# Side-chain swaps in a minibinder against a ChsH2 OB-fold protein

An arginine in a loop, just beyond two consecutive prolines, marked the site studied on the target, a ChsH2 C-terminal OB-fold domain-containing protein from Actinomycetota. All structures were predicted, and every binding outcome was computed from them rather than measured.

Target sequence: MSAKQERIVANVVAPLDFTYNYRVGQYIERYIKGLGQKKILGVKCPGDGAIVVPPRKYCGKCNSIMTEWVELGTGGTIENYTIGHVTMNKGLLENADAPSVLALIKLDGATSLLPAEVKDIAPADVRVGMRVKAVFKDSPEDSLADLSHFEPVDQGVDK

Starting 63-residue binder: SDSFLKILDARLDIYYYFLRDDGRLEDERAQNAFERAKSAIKSGDYEEAINALQIAYEIMKSF

The predicted pose of the binder on its target:
């Protein structure tokens, strides 16, 4: 009851109207649905203006309930990274035969960092400050894995 | 390694907030998985952190 009531307050329009067919979603469900449509959704804090991706209900700084959904672009910047024999598969870390790049990505306009794998670049060429773009799964499966990875905007060739 | 632990910690936070927002942190398996992952990240035990994070993700998916 409380979880449904809370979602109704935060994310739902009147339940008996023309919006009846819109599912009142949890924050994770709406985020994943967006990924399936090649969109990265976040939420904006009404108290301090923070743009949080992935979305969450409460602002970590001011504890305001964040109900304003925003669509972010797919471009971002590598803020931190590591290279190793670990890769992401359907949201899980797994051992990998070849080195992979794991990073923290700051999406343009976001306050928070998004962990992701970076592909289509030699690991030796990766650096902090490098520009990247999101790559989505062609056949979405309604999971976090629908955002597959990031790749360099200039593809690292000019460096 | 310090960057790896930061990336694991960021991933753990994502799972934590998704479960908390859905009222699912009361699940004892979820609490145990997050405690294991936090402890492993703090101690620098990469294999244990990966294992515990995987358990937390599976719990999140099962809801």
């Amino acid at each position: 009851m409380s979880a449904k009531q809370e979602r109704i307050v935060a994310n739902v329009v009147a339940p008996l109207d023309f919006t009846y067919n819109y599912r009142v979603g949890q924050y994770i469900e709406r985020y994943i649905k967006g990924l399936g449509q090649k969109k990265i959704l976040g939420v904006k804090c009404p108290g301090d203006g923070a743009i949080v991706v992935p979305p969450r209900k409460y602002c970590g700084k001011c504890n305001s309930i964040m109900t304003e959904w925003v669509e972010l672009g797919t471009g971002g910047t590598i803020e931190n990274y590591t290279i190793g024999h670990v890769t992401m598969n359907k949201g899980l870390l797994e051992n990998a035969d070849a080195p992979s790049v794991l990073a923290l990505i700051k999406l343009d306009g976001a306050t928070s960092l998004l962990p992701a794998e970076v592909k289509d670049i030699a690991p030796a060429d990766v650096r902090v400050g490098m520009r990247v773009k999101a790559v989505f799964k062609d056949s979405p499966e309604d999971s976090l894995a629908d955002l597959s990875h990031f790749e360099p905007v200039d593809q690292g060739v000019d460096k | 390694s310090d960057s790896f632990l930061k990336i694991l910690d960021a991933r753990l936070d994502i799972y934590y907030y998704f479960l908390r927002d859905d009222g699912r942190l009361e699940d004892e398996r979820a609490q145990n998985a997050f405690e294991r992952a936090k402890s492993a990240i703090k101690s620098g035990d990469y294999e244990e952190a990966i294992n515990a994070l995987q358990i937390a993700y599976e719990i999140m998916k099962s809801f």

The binder's first helix ran from target Asn80, past Pro115 and Pro54, to that arginine, Arg56. Its third helix lay against target Lys90 to Leu93. Each design was built on, and compared with, the best one so far, called the baseline.

## I14W and Y15N

Carrying I14W and Y15N, the binder was predicted to bind far worse than the baseline. Binder Ile14 had rested on target Pro54 and Pro115, while its helix neighbor Tyr15 hydrogen-bonded to the Gly91 backbone. No reliable pose emerged. Tryptophan may have crowded the prolines, or asparagine fallen short of Gly91.

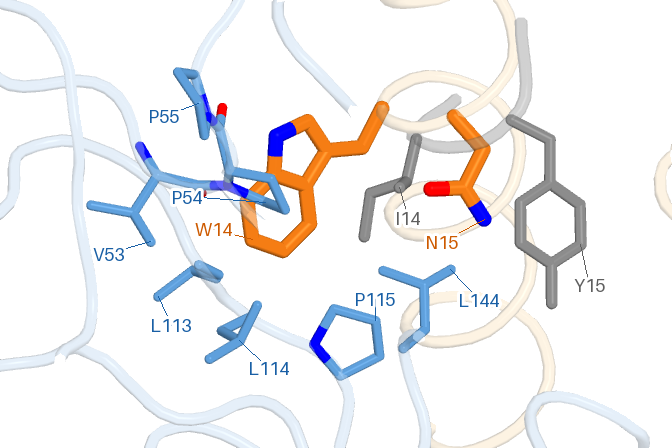
I14W and Y15N overlaid on the baseline pose near target Pro54 and Pro115, with old side chains gray, new ones orange and target residues blue. Each close-up shows one of several predicted models, with close polar atoms joined by dashes; the description keeps to bonds found in a majority of the models.

## F18M and I50L

Relative to the baseline, F18M with I50L seemed to strongly disfavor complex formation in the model. Binder Phe18 had nestled among target Tyr27, Ile28, Tyr31 and Pro54, and Ile50, on the third helix, met Leu93. The variant could not be placed confidently. Flexible methionine may be a poor substitute for a broad ring, although I50L could also have contributed.

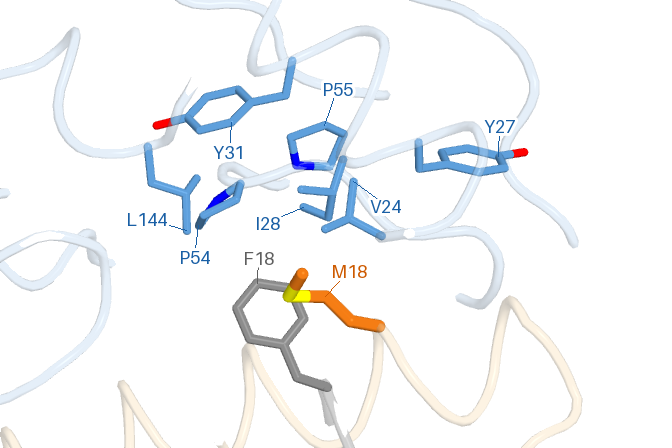
F18M beside target Tyr27, Ile28, Tyr31 and Pro54.

## Y15F and D22V

In simulations of the complex, the Y15F/D22V variant was predicted to bind less favorably than the baseline. Phenylalanine lacks the hydroxyl through which binder Tyr15 presumably reached the target Gly91 backbone, and valine replaced the charged Asp22 beside polar target Gln26. With the pose uncertain, either change could have been responsible.

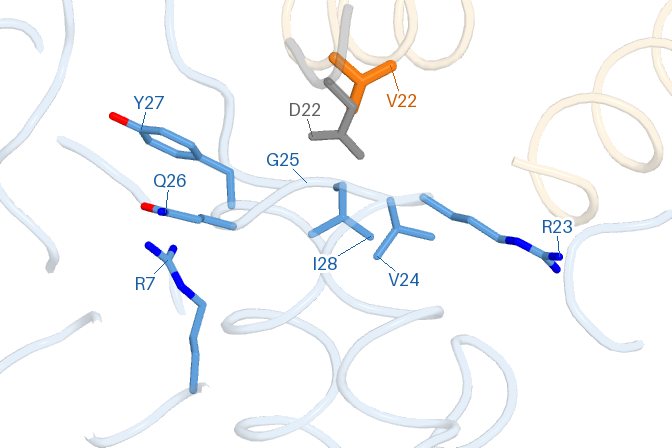
D22V near target Gly25, Gln26 and Tyr27.

## A10G and D21N

With A10G and D21N, predicted binding fell far below the baseline. Binder Ala10 had touched target Pro115, and Asp21 had lain against Arg56 and Lys57, hydrogen-bonding to the Lys57 backbone. No dependable arrangement was found. Glycine can loosen a helix, and asparagine gives up a charge suited to this basic loop.

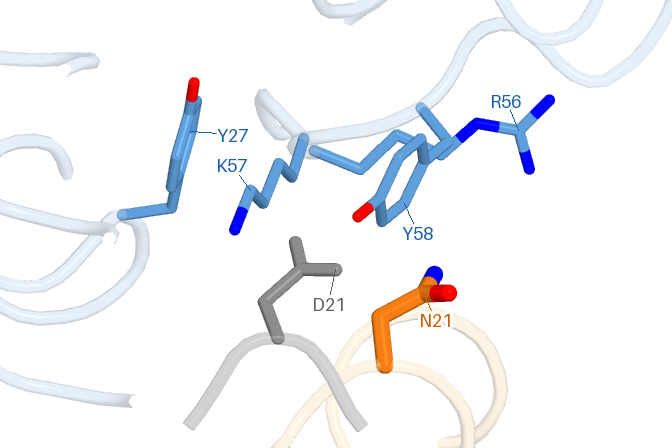
D21N overlaid on the baseline pose beside target Arg56 and Lys57.

## D21E and Y57F

Relative to the baseline, D21E with Y57F was predicted to disfavor complex formation. Glutamate kept the charge of binder Asp21 but lengthened its reach. Tyr57, on the third helix, had covered target Lys90 to Leu92 and hydrogen-bonded to the Lys90 backbone, which a phenylalanine side chain cannot do. The pose was unresolved, but the result suggested that at least one site needed precise polar geometry.

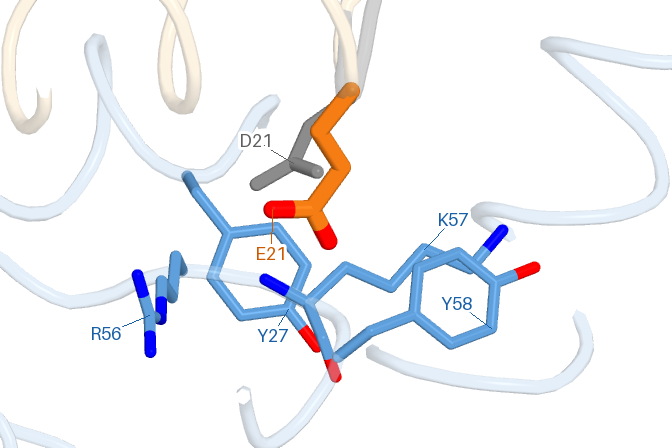
D21E overlaid on the baseline pose near target Arg56, Lys57 and Tyr58.

## E58R

In simulations, the E58R variant was computed to bind more favorably than the baseline and replaced it. On the binder's third helix, Glu58 had only grazed target Leu92, whereas arginine lay against it. Binder Asp21 meanwhile lost its packing on target Arg56. The gain may have reflected the new contact or simply the removal of a negative charge.

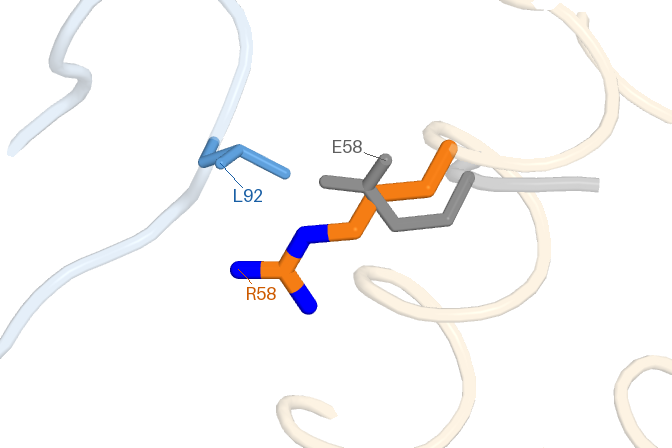
E58R beside target Leu92.

## F4G

Carrying F4G, the binder was expected to bind worse than the baseline. Near the start of the first helix, Phe4 had covered target Thr82, Val86 and Leu102, while glycine merely brushed Thr82. Binder Arg11 picked up target Leu93, which apparently did not make up for uncovering this largely hydrophobic patch.

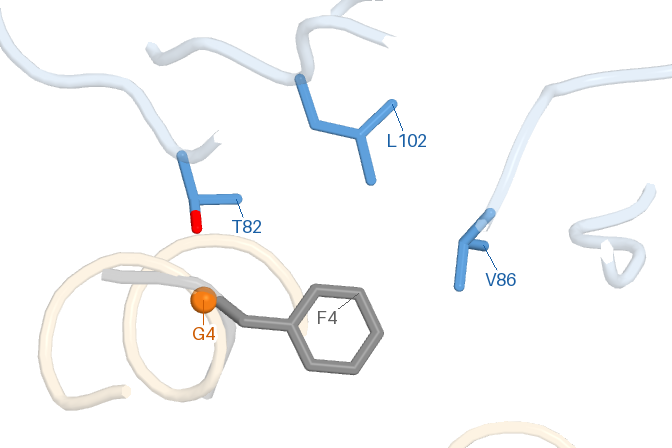
F4G beside target Thr82, Val86 and Leu102.

## A10D and Y17W

Relative to the baseline, A10D with Y17W appeared to strongly disfavor the modelled complex. Binder Ala10 had sat on target Pro115, and Tyr17 on Arg56. No trustworthy pose remained. A charge against the nonpolar proline ring was a plausible cause, though the bulkier tryptophan could not be excluded.

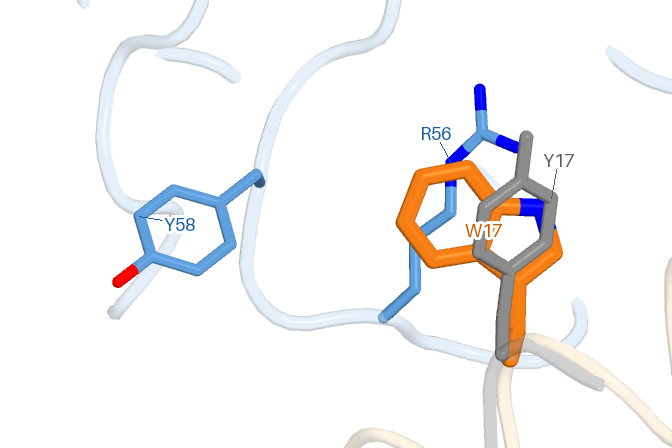
Y17W overlaid on the baseline pose near target Arg56 and Tyr58.

## K6Y

In simulations, the K6Y variant was predicted to bind less favorably than the baseline. Binder Lys6 had scarcely reached target Asn80. Tyrosine settled on Leu104, but binder Ala10, one helical turn along, lost target Pro115. The new contact may have come at the expense of the helix's fit.

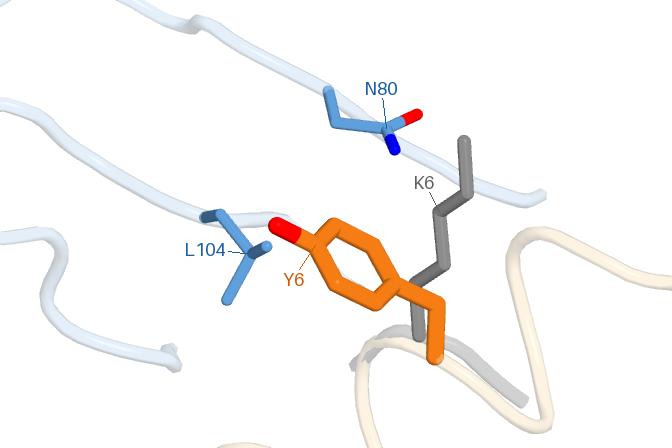
K6Y near target Asn80 and Leu104.

## R11Y and Q54T

Carrying R11Y and Q54T, the binder was predicted to bind worse than the baseline. Tyrosine kept the contacts of binder Arg11 with target Met88 and Pro115 and added Leu93, and binder Tyr15 regained its bond to Gly91. However, binder Gln54 had packed against target Leu92 and hydrogen-bonded to the Leu93 backbone, and the shorter threonine hardly reached either. That loss may have outweighed the gains, or the new ring may have fitted poorly.

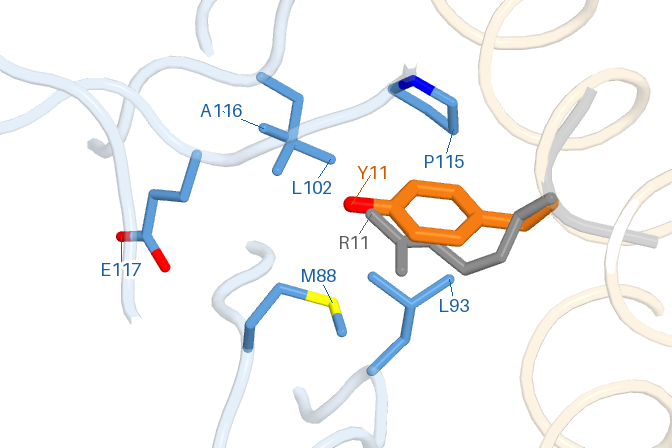
R11Y among target Met88, Leu93 and Pro115.

## Y57N

Relative to the baseline, Y57N was computed to strongly disfavor complex formation. Binder Tyr57 had spanned target Gly91 and Leu92, but asparagine retained only Leu92, and binder Met60 lost target Leu144. The large ring probably helped seat the third helix in a way a small amide could not.

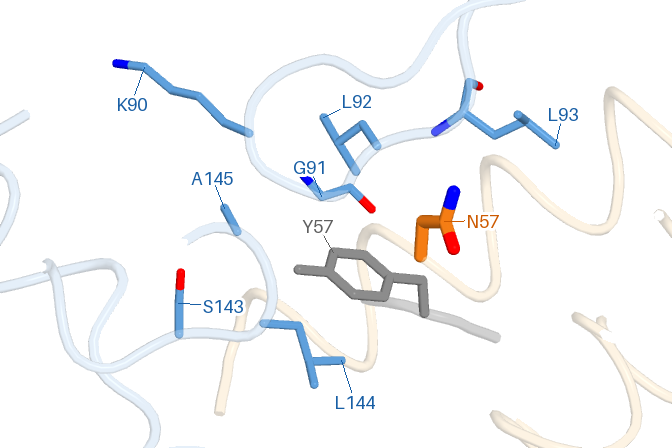
Y57N near target Gly91, Leu92 and Leu144.

## L8Q and F18W

In simulations, the L8Q/F18W variant was predicted to bind more favorably and became the baseline. Binder position 8 only skimmed target Leu93 with either side chain. Trp18 kept target Ile28 and Pro54, exchanged Tyr27 and Tyr31 for Leu144, and hydrogen-bonded to the Pro55 backbone. Its indole NH, which phenylalanine lacks, made it the likelier contributor, although neither swap was tested alone.

Elsewhere, binder Asp13 formed a salt bridge with target Arg56, and Arg11 gained Leu93 and a bond to the Gly91 backbone. Binder Phe4 lost target Val86 and Leu102, and Ala10 lost Pro115.

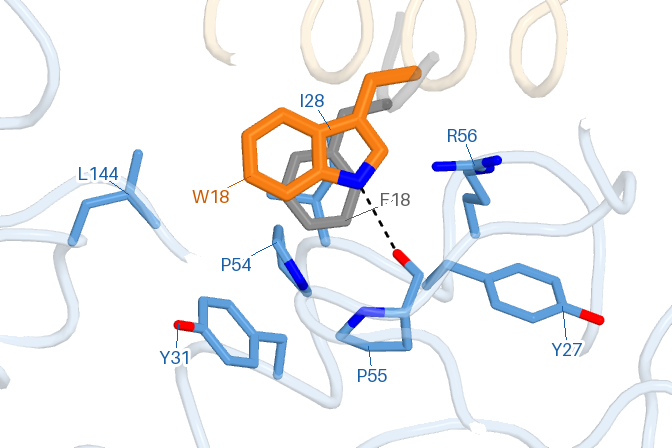
F18W among target Ile28, Pro54, Pro55 and Leu144.

## S3R and D22E

With S3R and D22E, predicted binding was weaker than for the baseline. Binder Ser3 had hydrogen-bonded to target Asn80 and the Tyr81 backbone, and Asp22 to the Gly25 backbone. The replacements touched those residues without forming the bonds, and the salt bridge from binder Asp13 to target Arg56 disappeared. Longer side chains may have fitted poorly at one or both ends of the helix.

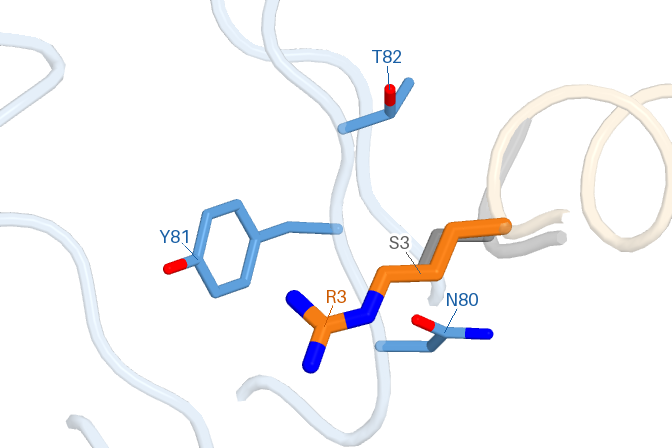
S3R beside target Asn80, Tyr81 and Thr82.

## R11V and I50M

Relative to the baseline, R11V with I50M was predicted to favor complex formation, and both swaps were carried forward. Binder Val11 kept target Leu93 and Pro115 but gave up arginine's bond to Gly91. Met50 kept Leu93 and extended to target Val86, which binder Phe4 also regained. Although binder Gln54 lost its bond to Leu93, the pair plausibly matched this hydrophobic surface better.

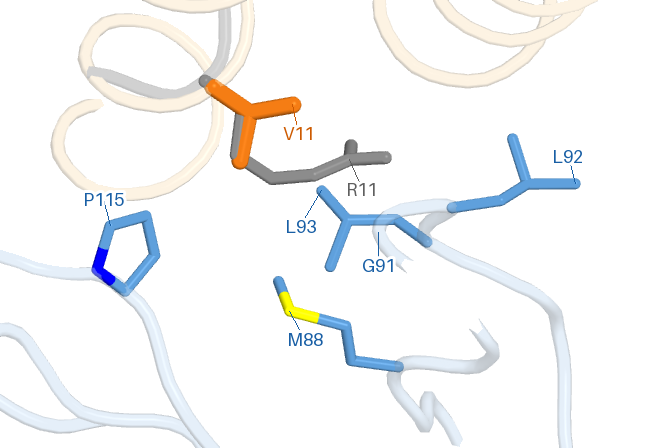
R11V near target Gly91, Leu93 and Pro115.

## K6Q

In simulations, the K6Q variant was computed to bind far less favorably than the baseline. Binder Lys6 had only skirted target Asn80 and Leu104, whereas glutamine hydrogen-bonded to Asn80. The pose shifted, and binder Phe4, Val11 and Tyr15 lost target Val86, Leu93 and Gly91, respectively. As with K6Y, a local gain seemed to disturb contacts along the helix.

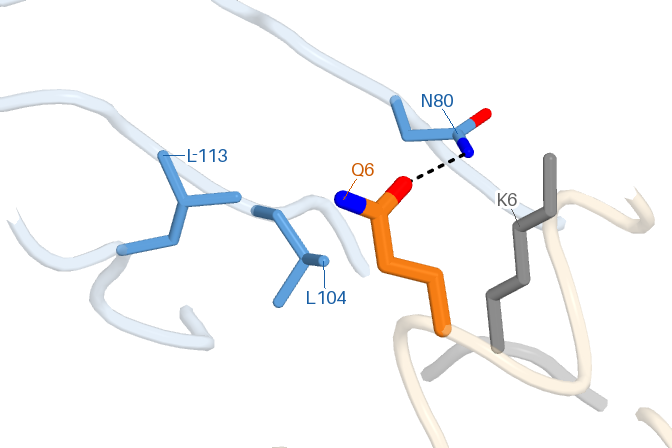
K6Q near target Asn80, Leu104 and Leu113.

## S3A and R58N

Carrying S3A and R58N, the binder was predicted to bind about as well as the baseline, which was retained. Alanine lost the hydrogen bonds of binder Ser3 to target Asn80 and Tyr81, and binder Ile7 traded target Thr82 for Leu93. Neither Arg58 nor Asn58 contacted the target consistently. The serine bonds and the arginine thus appeared dispensable here, unless the swaps offset each other.

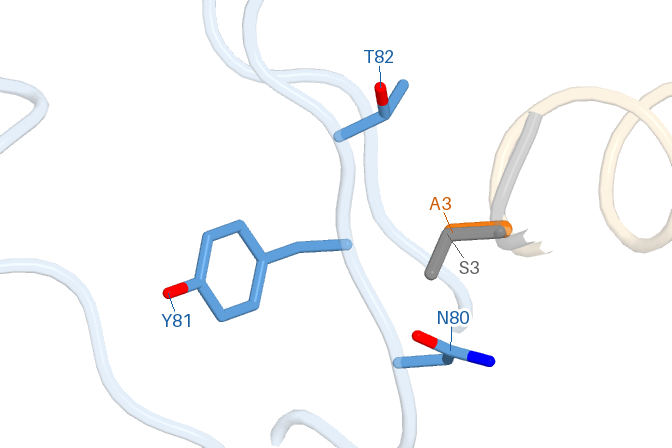
S3A beside target Asn80, Tyr81 and Thr82.

## The best design

The best design combined E58R, L8Q, F18W, R11V and I50M. It was predicted to bind far better than the starting binder, with a confidently modelled interface.

Final sequence: SDSFLKIQDAVLDIYYYWLRDDGRLEDERAQNAFERAKSAIKSGDYEEAMNALQIAYRIMKSF

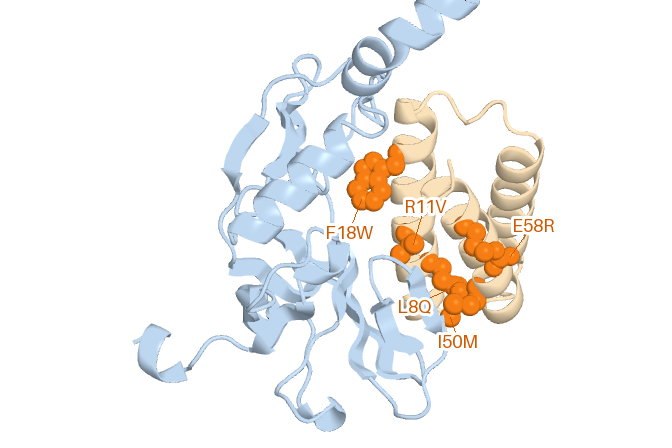
The final complex, with the target pale blue, the binder pale orange and side chains differing from the start as orange spheres.

## What the predictions favored

The predictions favored a hydrophobic face on the first helix: binder Phe4 and Ile7 over target Thr82 and Leu102, Val11 against Leu93 and Pro115, and Ile14 on Pro54 and Pro115. Binder position 18 suited a broad aromatic, with tryptophan also bonding to the target Pro55 backbone. On the third helix, binder Met50 reached target Val86 and Leu93, Gln54 met Leu92, and Tyr57 covered Gly91 and Leu92.

Polar contacts framed this core. Binder Asp13 and Asp21 complemented the target's Arg56–Lys57 loop, beside which Tyr17 and Arg20 met target Tyr58. Binder Tyr15 and Tyr57 bonded to the target backbone at Gly91 and Lys90. Position 3 appeared to suit a small residue, and position 58 a non-acidic one.

The clearest changes to avoid, each tested alone, were stripping the ring from binder position 4 or 57 and replacing Lys6 with tyrosine or glutamine. Swaps at binder positions 10, 14, 15, 17, 21 and 22 also fared poorly, but only in pairs, leaving their individual costs uncertain. Throughout, the predictions favored a new contact only when the rest of the interface stayed well seated.